# Fitting a minibinder to a bacterial alcohol dehydrogenase

This site on a bacterial alcohol dehydrogenase mixes greasy leucines and methionines with charged side chains and exposed backbone. How can a 93-residue minibinder cover the former without stranding the latter away from water?

The target sequence: MATMRAACVERYGGPEVVQLREVEKPRPKQGELLIRVVNTTVNSADWRIRSLEVPRGYGTLMRLAMGFSKPRQPVLGSEISGVVEELGEGVEGFRVGDAVIAVAGMGMGAHAEFKVMSAAERVIAKPASLSFQEASALCFGGLTALHYLRARAKVKAGEKLLVIGASGAVGIAAIQLAREFGAEVTAVCSGGNAELVRSQGARHVIDYTREDLTARSEQYDVILDCVGSVEYGSVRPLLKQGGRLLRIVSSLAGQFTALFQGRLSGHRVISGVGTERTEDMRYLAELAAQGKYRPVIDSAFPLEGIRDAYTRVESKRKRGSVVLDVSPAPVHPRADGHIR

The starting binder: SDDDKKEFIRALIAILKAFLANNPDADEELRKQVKMVIKLLEDAIKNGDESLIDYLVEQNKGIDDIDDAEERVRSIIYAFMEYVWKKLQLYNQ

Here is the predicted structure of the unmutated complex.
Amino acid sequence: MATMRAACVERYGGPEVVQLREVEKPRPKQGELLIRVVNTTVNSADWRIRSLEVPRGYGTLMRLAMGFSKPRQPVLGSEISGVVEELGEGVEGFRVGDAVIAVAGMGMGAHAEFKVMSAAERVIAKPASLSFQEASALCFGGLTALHYLRARAKVKAGEKLLVIGASGAVGIAAIQLAREFGAEVTAVCSGGNAELVRSQGARHVIDYTREDLTARSEQYDVILDCVGSVEYGSVRPLLKQGGRLLRIVSSLAGQFTALFQGRLSGHRVISGVGTERTEDMRYLAELAAQGKYRPVIDSAFPLEGIRDAYTRVESKRKRGSVVLDVSPAPVHPRADGHIR
Amino acid sequence: SDDDKKEFIRALIAILKAFLANNPDADEELRKQVKMVIKLLEDAIKNGDESLIDYLVEQNKGIDDIDDAEERVRSIIYAFMEYVWKKLQLYNQ
Repeated sequence: MATMRAACVERYGGPEVVQLREVEKPRPKQGELLIRVVNTTVNSADWRIRSLEVPRGYGTLMRLAMGFSKPRQPVLGSEISGVVEELGEGVEGFRVGDAVIAVAGMGMGAHAEFKVMSAAERVIAKPASLSFQEASALCFGGLTALHYLRARAKVKAGEKLLVIGASGAVGIAAIQLAREFGAEVTAVCSGGNAELVRSQGARHVIDYTREDLTARSEQYDVILDCVGSVEYGSVRPLLKQGGRLLRIVSSLAGQFTALFQGRLSGHRVISGVGTERTEDMRYLAELAAQGKYRPVIDSAFPLEGIRDAYTRVESKRKRGSVVLDVSPAPVHPRADGHIR
Repeated sequence: SDDDKKEFIRALIAILKAFLANNPDADEELRKQVKMVIKLLEDAIKNGDESLIDYLVEQNKGIDDIDDAEERVRSIIYAFMEYVWKKLQLYNQ
């Protein structure tokens, strides 16, 4: 039986519970393709699932969702860049050797050498403009920011956007997308990240360690809180008439309150989750191909170093995304997903 | 409409309740998941949790096409768990 290496979570706990094991290499069925994983990421969900360190109100839901004593799916990770290794019967639109980006979703399994995906959903060609490391980080931050800014807030050219938590994966994506939409971005981060967020397109930077954000007189059309650090009442003075507060991180109670508060004040307070749409992945990849979008990579670790990758994520000091180097990139990958 | 979406969620709850009534010997973990999801869906209707309601309506549009009772129930549970998983991705990113 063919095998592969995978990082397996055998119990909930700290990074030490992650074990690198030999497991069965999967085979693609009809309509599926097998990806050789070049890069993947370690993100907040991976950390939270591994550890059960979850926000208030989510403890019982997490055990219900992922397994009582341990994750039912022990191989975590959902974001992939890689190379098509094998095609199942009936797959069209891909060839063996194509460079691709994939989002595994709740099925996970990306912290391994190979991953099977349906060819019909959440797999796209990798743009030549991105490295495999950058490509693996395209979708989480990008799709989240795209959902909130374009679909929910409907950000328009000329609007003023405040991004809180601007140096994280979603914040960096939001800065770049807002620039593409023609919005003026003010980024909130620590002073050590000022050069980074300016380089991504922030016109103004607020160092939250030196200034009280709520004491400022400037107002915004949209406030995006990537951290969960503000309540509507505290930032209401910062919102223009018709302004929108986008709360990416909220408790269950906060979601209920947001529905009510926004409508009473002539503002909108928006939270919730989006769907990973293949067409939105293609949109991000097209922006990247045009030089208009590039994920920021905080650090890279080999698959064997996944515990250190987790430690980096849990430090809450990463800038952008933490990636795993799982297998070597092809020597001469084709720009449109062909191998030389 | 909002009322139509809430009625759809009530139909999902009915499917889950019927499963518990008709399958007392089903897998214990699945039965616990079903009981918890019923409670949380009832709370979502009561509290007007539009984010969860909208997500579940969209993810379960094909529920009537599934003939097997356990498969239907597992599909409902999966969509709910997917919502939870997505919420977790957003923390400390």

All structures and binding effects here are computed predictions, not experimental findings. Each variant alters the best binder so far, called the parent sequence.

## Histidine in place of Tyr55

Tyr55, in the binder's third helix, rests against target Val273. Will a smaller ring serve? The variant ranks lower. It has no reliable pose, but histidine may be too polar for this contact.

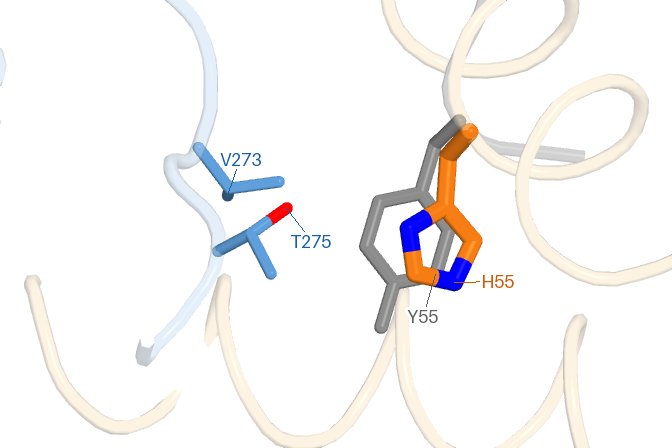
Histidine (orange) in place of Tyr55 (gray), near target Val273 and Thr275 (blue). The close-ups each come from a single predicted structure, whose polar contacts are dashed; the discussion ignores those that don't recur across predictions.

## Glycine in place of Glu82

Glu82, in the fourth helix, touches target Met106. What happens without its side chain? Predicted affinity is lower. The pose is uncertain, though glycine probably gives up packing and loosens the helix.

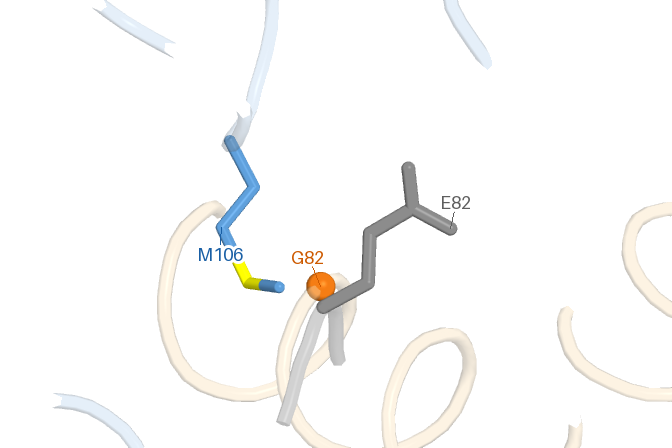
Glycine in place of Glu82, near target Met106.

## Serine in place of Lys86

Fourth-helix Lys86 lies against target Val273, hydrogen-bonds to the Gly274 backbone and forms a salt bridge with Glu276. Can serine substitute? It is predicted to destabilize the complex greatly. No dependable pose emerges, but serine presumably lacks the necessary reach and charge.

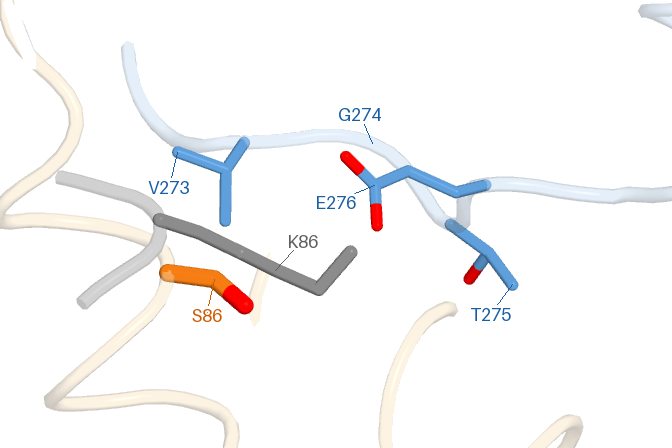
Serine in place of Lys86, near target Val273, Gly274 and Glu276.

## Serine in place of Phe80

How does serine fare where Phe80, on the same helix, meets target Leu61? It ranks lower. Its contacts are unresolved, although lost hydrophobic packing is a plausible cause.

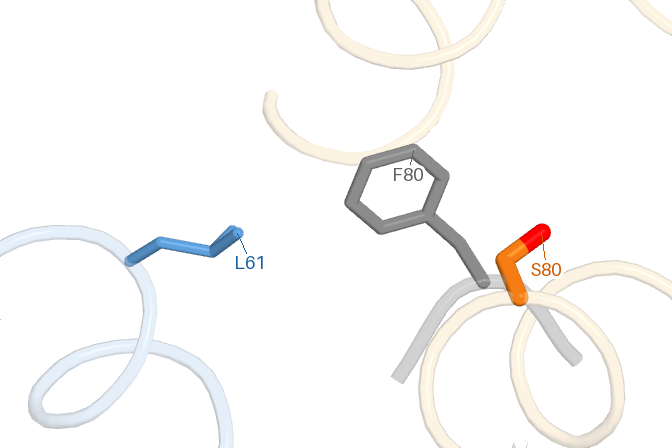
Serine in place of Phe80, near target Leu61.

## Phenylalanine in place of Met81

Neighboring Met81 touches target Ala65 and Met106. Is there room for a ring? The replacement is predicted to stabilize the complex and enters the parent sequence. Phenylalanine keeps those partners and adds target Leu61, probably filling the hydrophobic patch more fully.

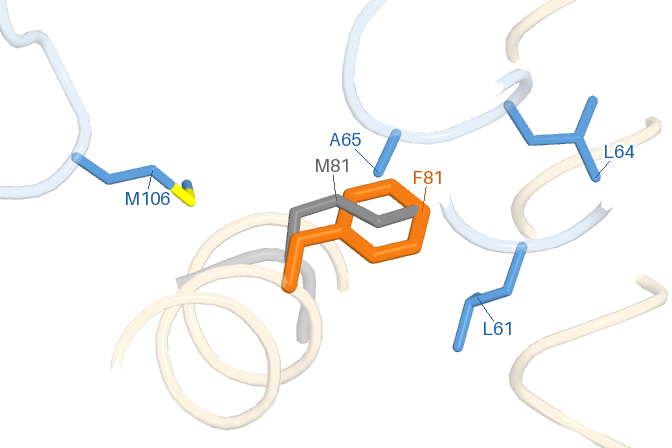
Phenylalanine in place of Met81, near target Leu61, Ala65 and Met106.

## Leucine in place of Trp85

A turn along, Trp85 nestles among target Met66, Ser78, Gly105 and Met106. Is leucine enough? Predicted affinity is far lower. Leucine reaches only target Ile49 and Met106, likely leaving the pocket underfilled.

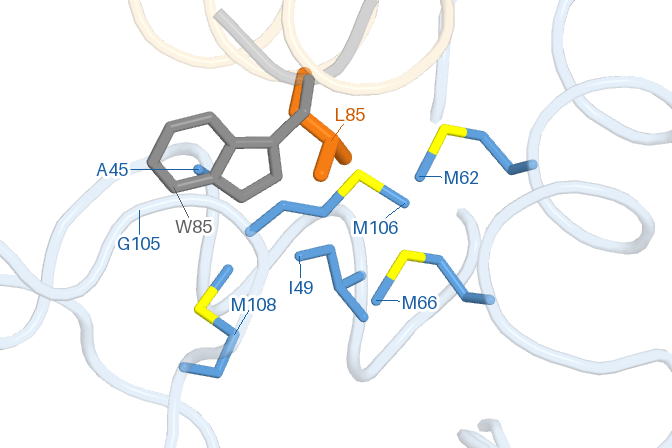
Leucine in place of Trp85, near target Ile49, Met66 and Met106.

## Isoleucine in place of Lys86

Would a hydrophobe suit Lys86's spot beside target Val273, Gly274 and Glu276? This variant ranks far lower. Isoleucine keeps the Val273 contact but loses the hydrogen bond and salt bridge. Together with the serine result, this suggests that lysine's charged tip matters.

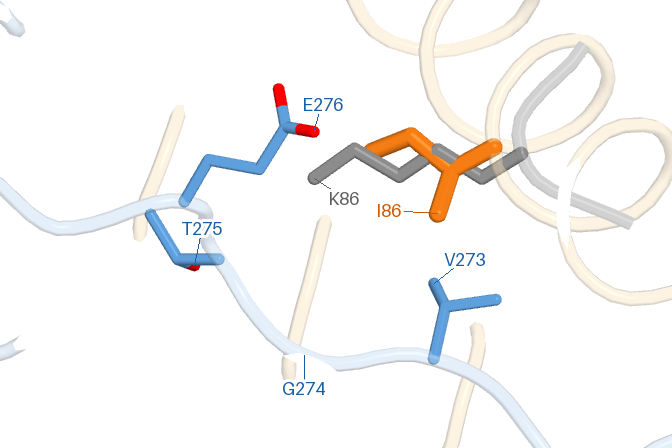
Isoleucine in place of Lys86, near target Val273, Gly274 and Glu276.

## Tyrosine, serine, leucine and tryptophan in place of Lys32, Gln33, Glu82 and Gln89

In the second helix, Lys32 grazes target Leu64 and Gln33 hydrogen-bonds to its backbone. In the fourth, Glu82 meets target Met106, and Gln89 meets target Ala45 and Phe140. What does changing them together do?

It is predicted to destabilize the complex severely, leaving no trustworthy pose. Tryptophan might crowd its surroundings, but no single replacement can be blamed.

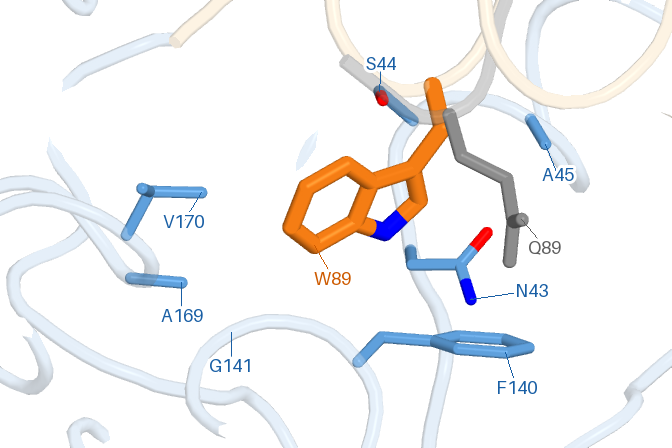
Tryptophan in place of Gln89, near target Ala45 and Phe140.

## Serine, proline, valine and leucine in place of Glu29, Glu50, Glu82 and Gln89

Binder Glu29 and Glu50 form salt bridges with target Arg72 and Arg263. Glu82 touches target Met106, and Gln89 touches target Ala45 and Phe140. Are these polar side chains dispensable?

Predicted affinity is much lower. The pose is unclear; lost salt bridges and a proline in the third helix could both contribute.

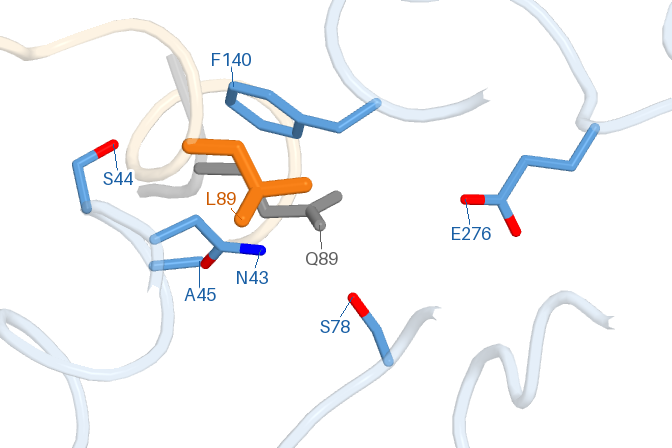
Leucine in place of Gln89, near target Ala45 and Phe140.

## Leucine in place of Asp49

Asp49, in a binder loop, just brushes target Leu252. Does a greasy side chain belong here? The variant ranks far lower. Leucine finds target Phe256, but binder Glu50 loses its salt bridge and binder Gln59 its hydrogen bond to target Thr275. Those losses may outweigh the gain.

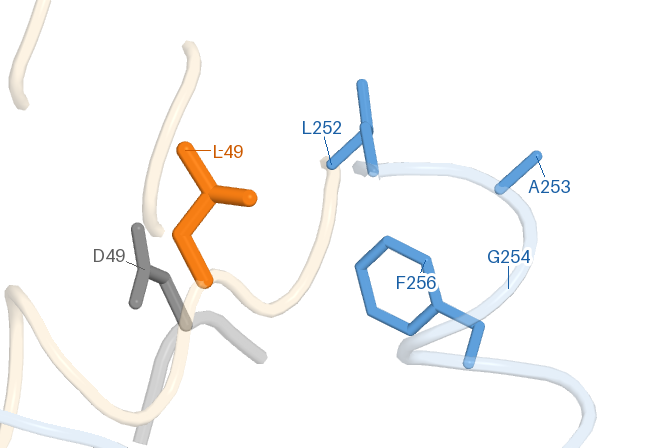
Leucine in place of Asp49, near target Leu252 and Phe256.

## Glutamate, phenylalanine, asparagine and glutamate in place of Met36, Tyr55, Leu88 and Gln93

Binder Met36, Tyr55 and Leu88 cover hydrophobic target residues, including Leu64, Val273 and Met62 respectively, while terminal Gln93 hydrogen-bonds to target backbone. How does a more polar set fare?

It is predicted to destabilize the complex sharply. With no settled pose, one guess is that Glu36 and Asn88 suit their greasy surroundings poorly.

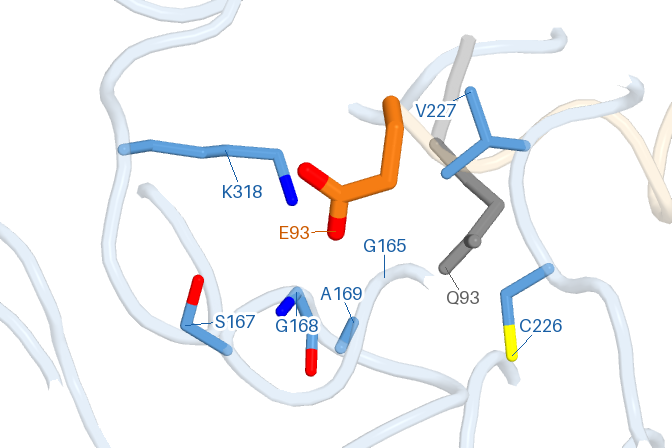
Glutamate in place of Gln93, near target Ala169, Cys226 and Lys318.

## Methionine in place of Tyr91

Tyr91, in the binder's tail, contacts target Arg48, Pro55 and Val249, and its backbone hydrogen-bonds to Ser44. Can a flexible chain replace the ring?

Predicted affinity is higher, and methionine is carried forward. It retains only the Ser44 and Pro55 contacts, while binder Gln93 gains packing against target Cys226. These contacts do not clearly explain the improvement.

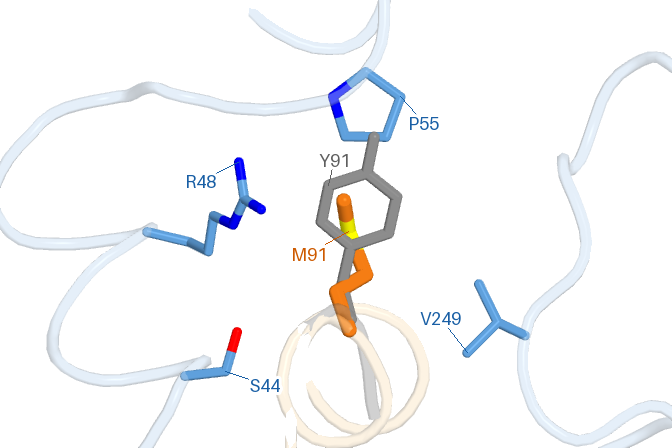
Methionine in place of Tyr91, near target Ser44, Arg48, Pro55 and Val249.

## Methionine, threonine, asparagine and glutamate in place of Asn47, Ser51, Met91 and Asn92

Binder Asn47 touches target Phe256, and Ser51 skims the target loop around Gly272. In the tail, Met91 meets target Pro55, and Asn92 meets target Trp47 and Arg48. What follows from reworking both regions?

The variant ranks much lower. New contacts form, including a salt bridge from Glu92 to target Lys318, but Asn92's old interactions vanish. The cause cannot be isolated.

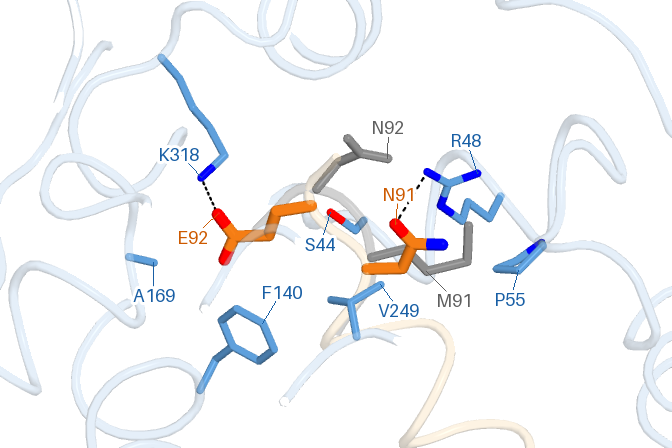
Glutamate in place of Asn92 and asparagine in place of Met91, near target Arg48, Phe140 and Lys318.

## Isoleucine, valine, tryptophan and glutamine in place of Val57, Ile77, Tyr78 and Lys87

Binder Val57 and Ile77 make no lasting target contact. On the fourth helix, Tyr78 touches target Met106, while Lys87 hydrogen-bonds to target Ser250 and leans on Val273. Do these fairly conservative replacements matter?

Together they are predicted to stabilize the complex, and all join the parent sequence. Trp78 spans target Met106 and Gly107, and Gln87 hydrogen-bonds to target Tyr58. Either could help, as could repacking within the binder.

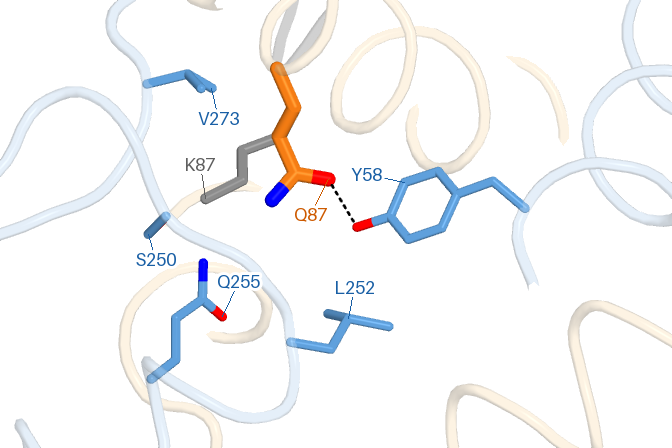
Glutamine in place of Lys87, near target Tyr58, Ser250 and Val273.

## Isoleucine in place of Trp85

Trp85 now touches target Ala45 and Ile49 besides its earlier partners. Can isoleucine take over? Predicted affinity is lower. It contacts target Met62, Met66 and Met106 but, like leucine, seems too small for the pocket.

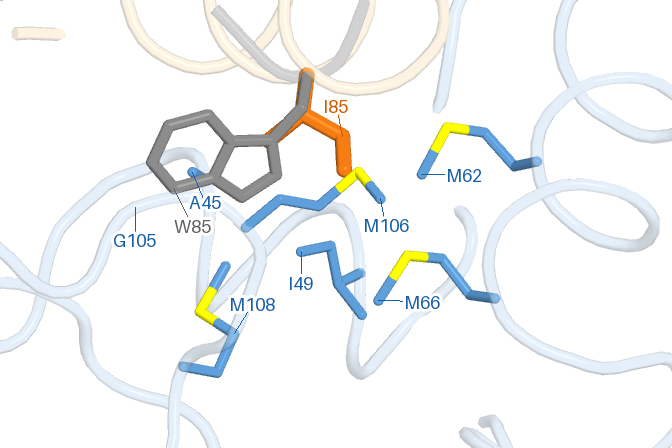
Isoleucine in place of Trp85, near target Met62, Met66 and Met106.

## What this target wants

The best design ranks far higher than the start and carries Ile57, Val77, Trp78, Phe81, Gln87 and Met91.

Its sequence: SDDDKKEFIRALIAILKAFLANNPDADEELRKQVKMVIKLLEDAIKNGDESLIDYLIEQNKGIDDIDDAEERVRSIVWAFFEYVWKQLQLMNQ

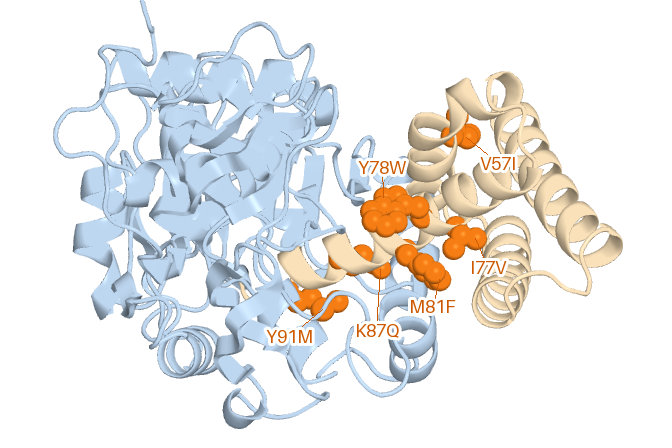
The final complex, with the target pale blue, the binder pale orange and the changed side chains as orange spheres.

The binder's fourth helix and tail carry most of the modelled interface. The predictions favor aromatic side chains at binder positions 80, 81 and 85, facing the hydrophobic surface around target Leu61 and Met106, and lysine at 86 to reach target Gly274 and Glu276. They also prefer methionine to tyrosine at 91, and tyrosine to histidine at 55. Binder Trp78 and Gln87 are supported only as part of a group, as is keeping Leu88, Gln89, Asn92 and Gln93.

The predictions disfavor shrinking binder Trp85, removing Lys86's charge, or putting glycine at 82, serine at 80 or leucine at 49. Added hydrophobic contact appears most useful when it extends a patch that the binder already covers.